Nanobody replacements against a Brucella/Ochrobactrum plasmid stabilization protein

The starting design is a nanobody that sits on a mostly helical face of a plasmid stabilization system family protein from the Brucella/Ochrobactrum group. Every structure and effect described here is a prediction, with no binding measurements behind it.

Target sequence: MTPFIRPAAQADLIEIGDYIAIDNPDRALSFIAEFKALIFSAIAVRPDSFPARPDLGEGLRVARHHRYLVFFTHNAERIEVLRILHGARDLQSILN

Starting nanobody: EVQLVESGGGLVQAGGSLRLSCVASGITFNIYYNAWYRQPPGNERDWVATILAPFEFPADSVKGRFTVSRDNAKNTLYLQMNSLEPEDTATYYCWDRRSGIWGQGTLVTVSS

Folding the sequences together gives this model.
């Protein structure tokens, strides 16, 4: 099942890369690659093994990568990555 | 000195294909983010597709028809355009986020 990265999550990835690249451009590149591995190797293979967060949205699940959280949903047809957010942010406000 | 040069544009019939190239000199493309944009005549510059290595993200309007890729050894970004439509007529630009540099553009005209 091939994950779909929503435009908002694409923008989140760009923002994360920009932030890291200020001090370490090579790390920005490797860090973005780690998100792809998490999404396409772990989430895509066993989406139900990740914690549900119904408090933040119906059907929402979360995967952690360092201080970032990858929010996704899945159904029989696809997995959708909705956002990739720093864990210290006001998630209720951002996700709604 | 950084320079981006697009090539491969031209006149093509609807339903046809073109492959655009963007060659960089004075900088390496492969930082983490490169993109293609286009500017239709008389309109604003629109996003077409992004490589955010290793992700590839096409805009909805070109999804399934356009594929972006790169060859780091040749310092070249590519845009493969298939099933072209008249609304794809535009000047196509490559953009490197790290340097902030735009190319000069290459004109694509799709006739009906």
């Amino acid at each position: 099942m091939t994950p779909f990265i929503r435009p908002a999550a694409q923008a989140d990835l760009i923002e994360i890369g920009d932030y890291i690249a200020i001090d370490n451009p090579d790390r920005a590149l490797s860090f973005i690659a780690e998100f792809k591995a998490l999404i396409f190797s772990a989430i895509a293979v066993r989406p139900d093994s990740f914690p549900a967060r119904p408090d933040l949205g119906e059907g929402l699940r979360v995967a952690r990568h360092h201080r970032y959280l990858v929010f996704f949903t899945h159904n029989a047809e696809r997995i959708e990555v909705l956002r990739i957010l720093h864990g210290a942010r006001d998630l209720q406000s951002i996700l709604n | 000195e950084v320079q981006l040069v697009e090539s491969g544009g031209g006149l093509v019939q609807a339903g046809g294909s073109l492959r655009l190239s963007c060659v960089a000199s004075g900088i390496t493309f492969n930082i983490y983010y490169n993109a293609w944009y286009r500017q239709p005549p008389g309109n604003e510059r629109d996003w077409v597709a992004t490589i955010l290595a290793p992700f590839e993200f096409p805009a909805d309007s070109v999804k399934g028809r356009f594929t972006v890729s790169r060859d780091n050894a040749k310092n070249t970004l590519y845009l493969q355009m298939n099933s072209l439509e008249p609304e794809d007529t535009a000047t196509y630009y490559c953009w490197d986020r790290r340097s902030g540099i735009w190319g000069q553009g290459t004109l694509v005209t799709v006739s009906s």

Numbering runs sequentially along each chain and follows no antibody scheme. The binder's CDR2 covers a largely nonpolar patch: L52, P54, F55 and F57 together touch target I5, Q10, L13, I14, I32, A33, K36 and F40. In CDR1, Y32 and Y33 lie around target I14, G17, D18, A21 and L29. From CDR3, R97 forms a salt bridge with target D18, and R98 rests on target P25.

Each variant is built on and compared with the best design so far, called the parent. Replacements are always in the binder.

1. F to Q at position 57 changes a CDR2 ring that rests on target I5 and Q10. The variant scores far below the parent. No reliable pose emerges, possibly because a polar amide is a poor substitute for the ring beside I5.

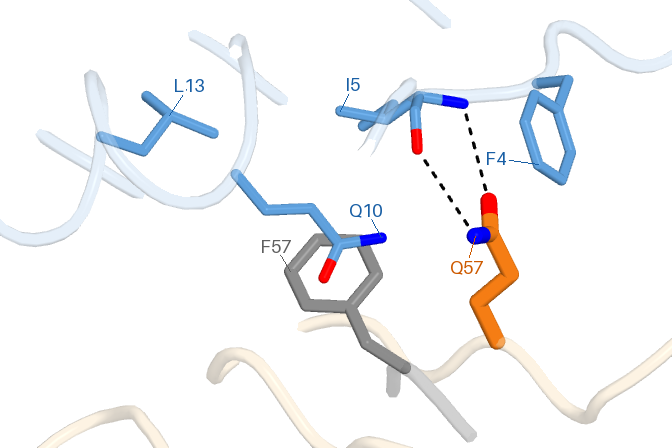
F to Q at position 57 near target I5, Q10 and L13, with the old side chain gray, the new one orange and target residues blue. In every panel, a dashed line is a polar contact in that particular model; the discussion ignores those that don't recur across predictions.

2. R to N at position 98 shortens the CDR3 residue lying against target P25. This is predicted to be neutral, so the parent stays. N98 finds no lasting partner, while binder Y32 loses target L29 and binder L52 loses target I32. The P25 contact appears to be worth little.

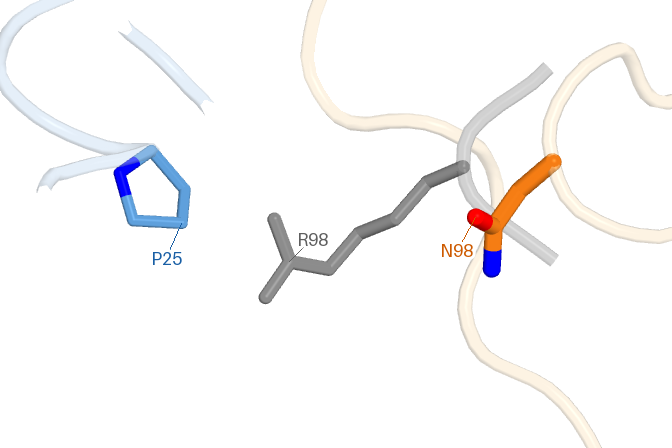
R to N at position 98, beside target P25.

3. L to S at position 52 alters a CDR2 side chain nestled among target L13, I14 and I32. The result is a large predicted loss. The complex cannot be placed with confidence, and a small, polar serine probably leaves that hydrophobic cluster unfilled.

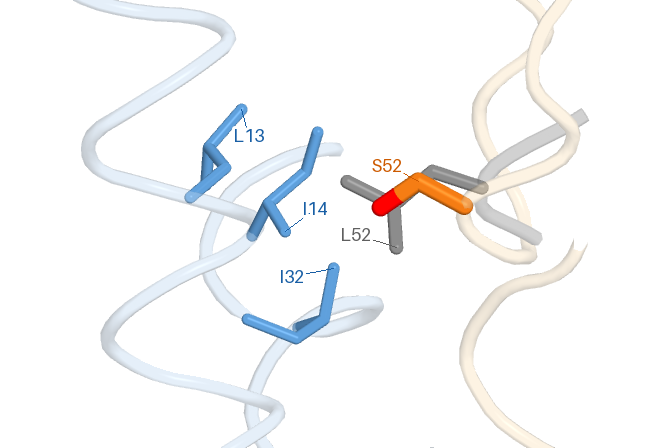
L to S at position 52, with target L13, I14 and I32.

4. F to Y at position 57 adds a hydroxyl to the ring touching target I5 and Q10. The modelled interaction gets much weaker. With no dependable pose the cause is uncertain, but keeping an aromatic ring is not enough, and the site may dislike added polarity.

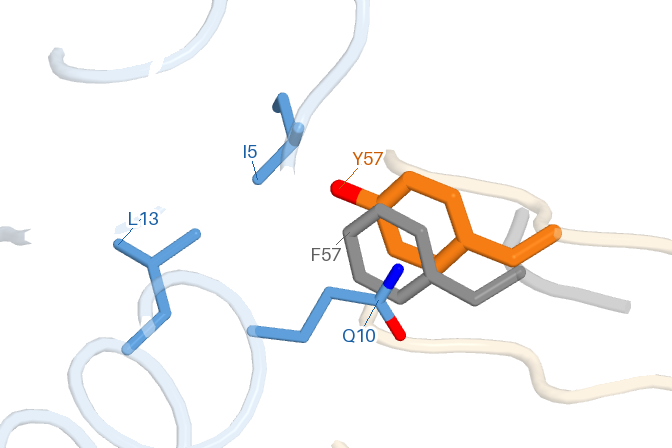
F to Y at position 57, with target I5, Q10 and L13.

5. I to R at position 31 comes with Y to L at position 32, both in CDR1. The isoleucine only grazes target L29, while the tyrosine covers target G17, D18, A21 and L29 and hydrogen-bonds to D18. The pair scores above the parent and is carried forward. R31 forms a salt bridge with target D26 and leans on L29, and L32 meets target G17, L29 and I32. The charge pair, the more nonpolar packing or both could be responsible.

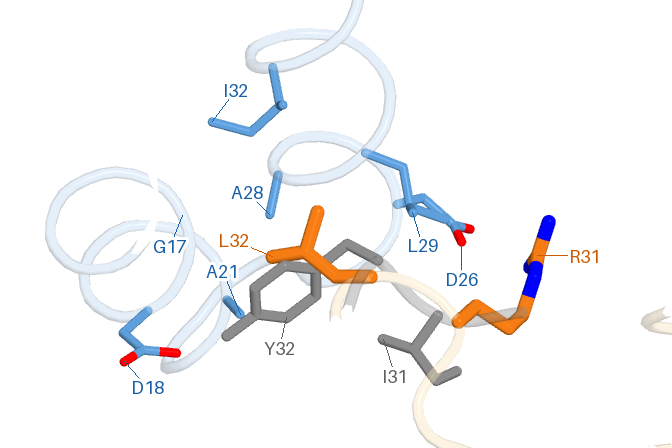
I to R at position 31 and Y to L at position 32, around target G17, D18, D26, L29 and I32.

6. Y to H at position 33 changes the CDR1 ring lying on target I14. The modelled interaction gets stronger, and this becomes the parent. H33 keeps I14 and also touches and hydrogen-bonds to target D18. It plausibly restores a polar partner that the aspartate lost when binder Y32 was replaced.

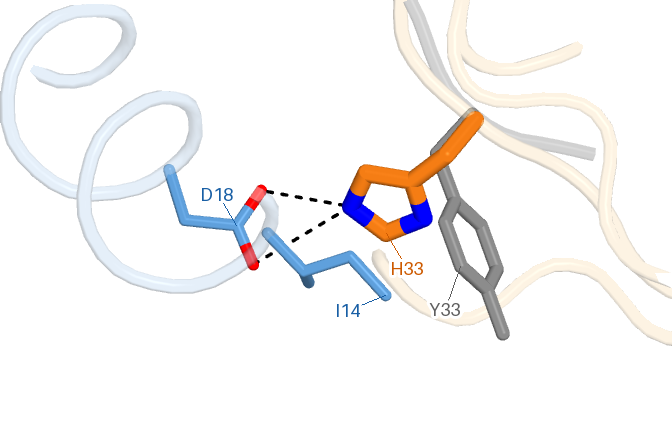
Y to H at position 33, with target I14 and D18.

7. F to L at position 55 shrinks a CDR2 residue that now reaches target I5, L13, I32, F35, K36 and F40. This is predicted to be deleterious. L55 retains only K36 and F40, which suggests that hydrophobicity alone falls short and the pocket needs the ring's breadth.

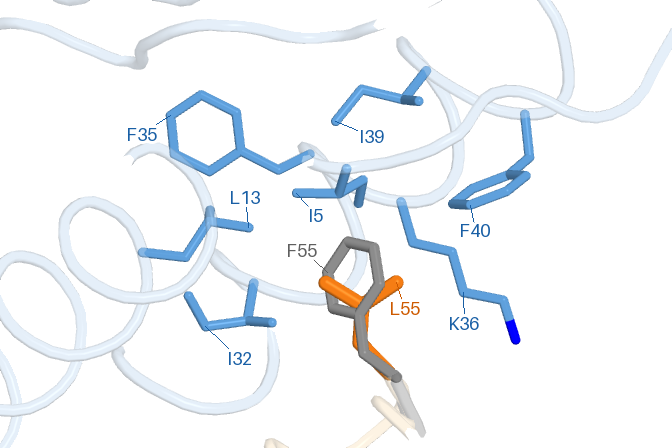
L in place of F at position 55, among target I5, L13, I32, F35, K36 and F40.

8. A to M at position 53 accompanies F to M at position 55. The CDR2 alanine just brushes target L29 and I32, and the phenylalanine fills the pocket beside it. Together they score far below the parent. M53 rests on target L29, M55 keeps only target L13, F35 and K36, and binder P54 stops packing against K36. Poorer pocket filling is a likely cause, though the bulk at 53 may contribute.

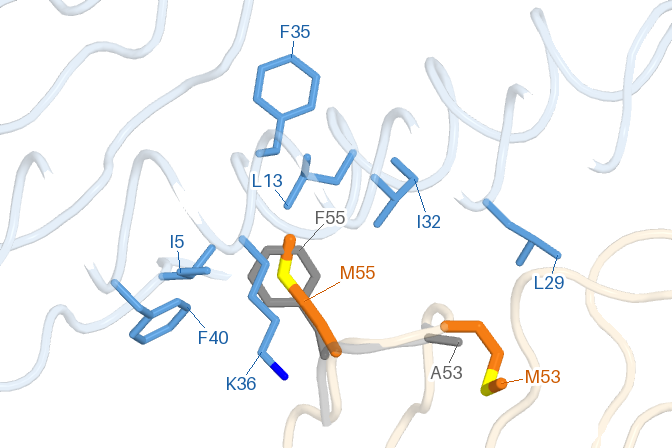
A to M at position 53 and F to M at position 55, with target L13, L29, I32, F35 and K36.

9. R to V at position 31 is paired with F to Y at position 55. The arginine engages target D26 and L29, and the phenylalanine occupies the pocket around target L13 and I32. A large predicted loss follows. V31 has no stable contact, and Y55 hydrogen-bonds to the backbone of target I32 and K36 but gives up F35 and F40. Binder P54 loses its backbone hydrogen bond to K36, and binder H33 its packing on target D18. Either replacement could be at fault.

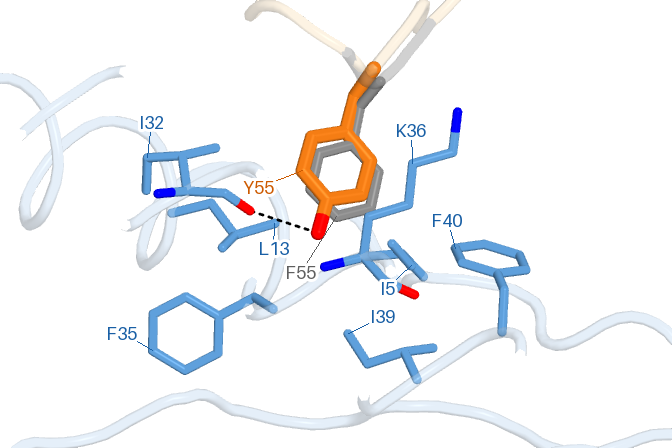
F to Y at position 55, with target I5, L13, I32, K36 and F40.

10. L to I at position 32 and F to E at position 57 alter residues touching target G17, L29 and I32, and target I5 and Q10, respectively. The modelled interaction gets far weaker. There is no trustworthy pose to inspect. A charge at 57 would fit the earlier trouble with polar groups there, but the isoleucine's effect cannot be separated out.

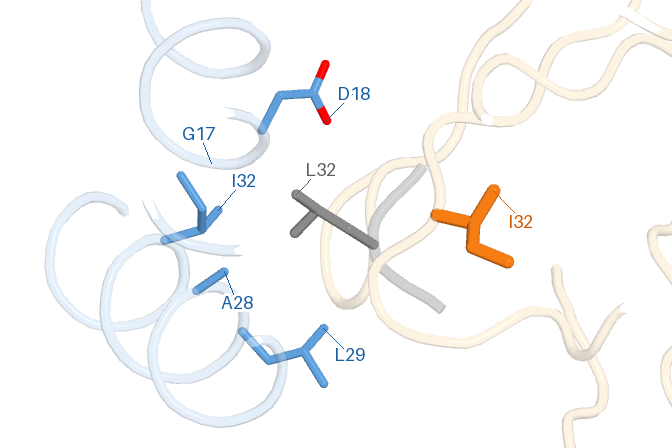
L to I at position 32, laid onto the parent's pose, with target G17, L29 and I32.

11. F to Y at position 55 and F to L at position 57 change both CDR2 rings, which sit on either side of contacts with target I5, the first in the pocket and the second by target Q10. The combination is predicted to be strongly deleterious. Its placement is too uncertain to explain why, and it does not show whether leucine alone would suit 57.

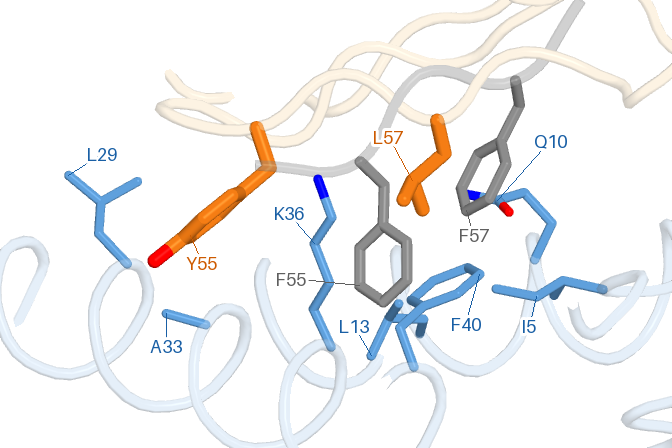
F to Y at position 55 and F to L at position 57, near target I5, Q10, L13 and K36.

12. P to D at position 54 changes a CDR2 residue that touches target I32, A33 and K36, with a backbone hydrogen bond to K36. This is a predicted gain and gives a new parent. D54 keeps the hydrogen bond and the packing on K36 and adds a salt bridge to it, so charge pairing is a likely reason. Other contacts shift too: binder A53 gains target I32 and binder F57 gains target I14, while binder L32 loses I32 and binder H33 stops packing on I14 and D18.

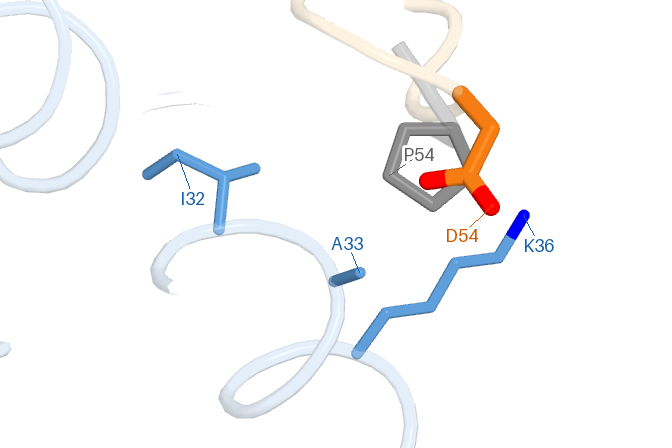
P to D at position 54, with target I32, A33 and K36.

13. A to G at position 53 comes with R to S at position 98. The alanine now rests on target I32, and the arginine no longer has a consistent partner. The variant scores above the parent and takes its place. G53 only skims target L29 and S98 holds no steady contact, so the contacts do not explain the gain. Glycine may let CDR2 settle more easily, but neither replacement is tested alone.

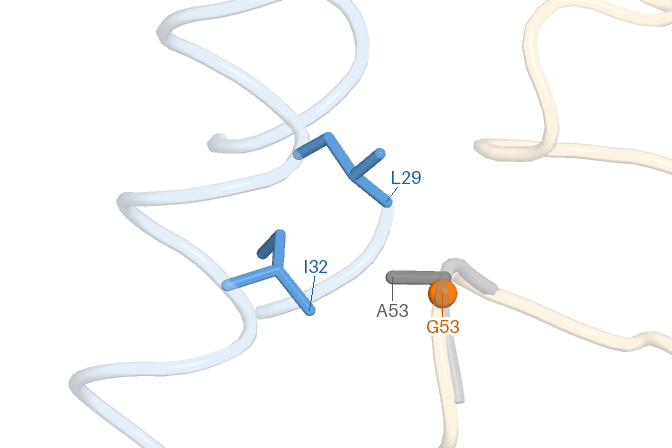
A to G at position 53, with target L29 and I32.

14. H to E at position 33 and D to Y at position 54 change the residues hydrogen-bonded to target D18 and K36, respectively. The modelled interaction gets much weaker. E33 puts a negative charge beside D18, and Y54 keeps only the backbone bond to K36. Packing also disappears between binder L32, F57 and R97 and target L29, I14 and D18, in that order. Repulsion and the missing acid at 54 may both matter.

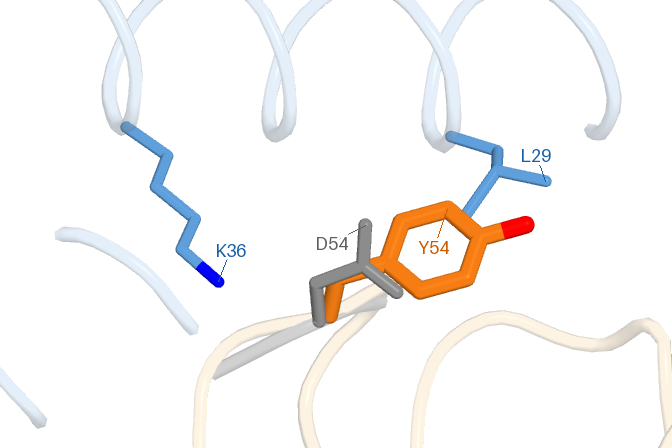
D to Y at position 54, with target L29 and K36.

15. L to Y at position 32 is combined with H to N at position 33. The leucine now lies on target G17, A28 and L29, and the histidine bonds to target D18. The pair scores well below the parent, by a large margin. Y32 keeps the leucine's contacts and hydrogen-bonds to D18 and the backbone of target I14, while N33 hardly reaches either. The new bonds apparently fail to make up for losing the histidine or accommodating a larger ring.

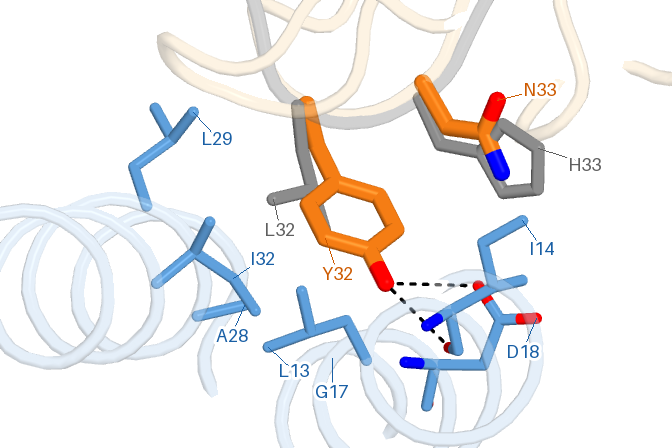
L to Y at position 32 and H to N at position 33, around target I14, G17, D18, A28 and L29.

16. R to E at position 31 goes with L to Y at position 32. The arginine now just rests on target L29, next to the leucine on target G17, A28 and L29. The predicted loss is large. E31 scarcely touches L29. Y32 hydrogen-bonds to target D18 and the nearby backbone but trades L29 for A21, and binder F57 loses target I14. Reduced cover of L29, or an acid near target D26, could be the cause.

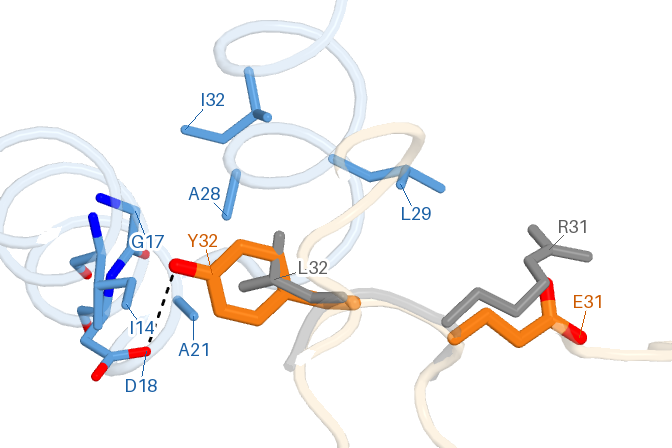
R to E at position 31 and L to Y at position 32, around target G17, D18, A21, A28 and L29.

17. F to Y at position 55, this time alone, changes the ring now touching target I5, L13, I32 and K36. It is predicted to be strongly deleterious. Y55 picks up target F40 but leaves I5 and L13. Binder D54 loses both its packing and its backbone bond to K36, although binder H33 regains packing on target D18. The hydroxyl probably fits this nonpolar pocket badly and disturbs the loop, which may also help explain variants 9 and 11.

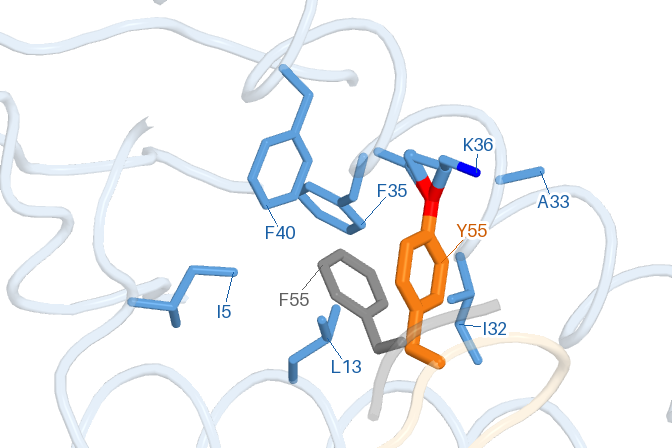
F to Y at position 55, among target I5, L13, I32, K36 and F40.

18. R to K at position 31 and L to R at position 32 change the two CDR1 residues covering target L29. The variant scores far below the parent and yields no credible pose. A long, charged side chain at 32 may suit the nonpolar surface poorly, though the lysine's share is unknown.

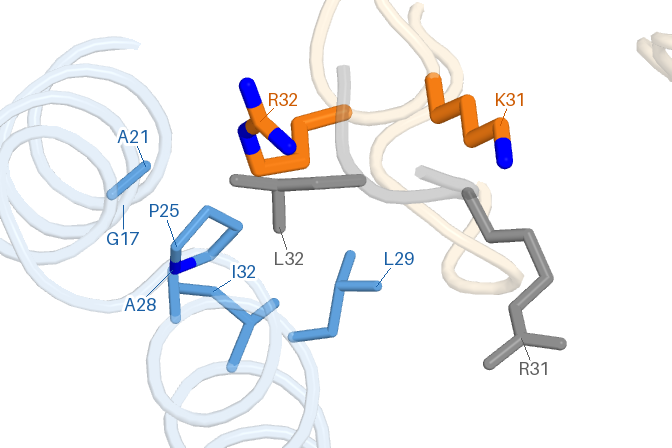
R to K at position 31 and L to R at position 32, near target G17, A28, L29 and I32.

19. L to E at position 32 changes only the residue on target G17, A28 and L29. This brings a large predicted loss. E32 hydrogen-bonds to the backbone of target D18, but sits close to its negative charge and loses the leucine's packing. Repulsion and lost nonpolar contact probably outweigh the bond.

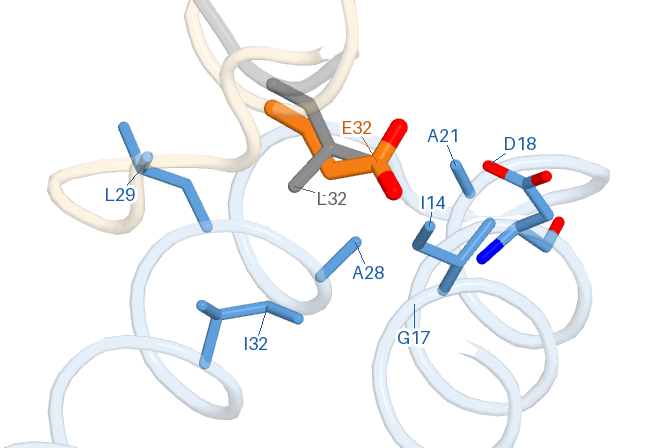
L to E at position 32, with target G17, D18, A28 and L29.

The best design overall is variant 13, which carries R31, L32, H33, G53, D54 and S98. It scores far above the starting design, and its interface is predicted with confidence.

Final nanobody: EVQLVESGGGLVQAGGSLRLSCVASGITFNRLHNAWYRQPPGNERDWVATILGDFEFPADSVKGRFTVSRDNAKNTLYLQMNSLEPEDTATYYCWDRSSGIWGQGTLVTVSS

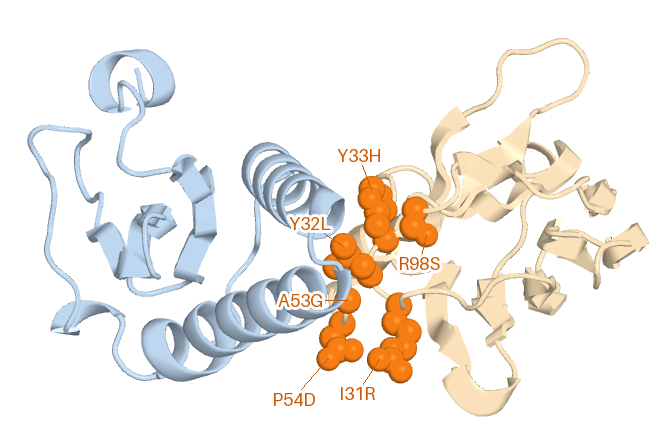
The whole final complex, with the target pale blue, the binder pale orange and side chains that differ from the start as orange spheres.

For this target, the predictions favor a hydrophobic CDR2 core: binder L52 on target L13, I14 and I32, binder F55 on target I5, L13, I32 and K36, and binder F57 on target Q10 and I14. In CDR1 they favor leucine at 32 over target G17, A28 and L29, with arginine at 31 also resting on L29.

Around that core, the favored polar partners are histidine at 33 for target D18, which also pairs with binder R97, and aspartate at 54 for target K36. The salt bridges from binder R31 and D54 do not persist in the final model, so they are less certain than the packing and hydrogen bonds. Glycine at 53 and serine at 98 are favored as a pair, with 98 contributing little direct contact.

The predictions argue against acids close to target D18, polar side chains at 52 or 57, and a smaller side chain at 55. Even one added hydroxyl on either phenylalanine brings a large predicted loss, and extra hydrogen bonds do not appear to compensate for disrupted nonpolar packing.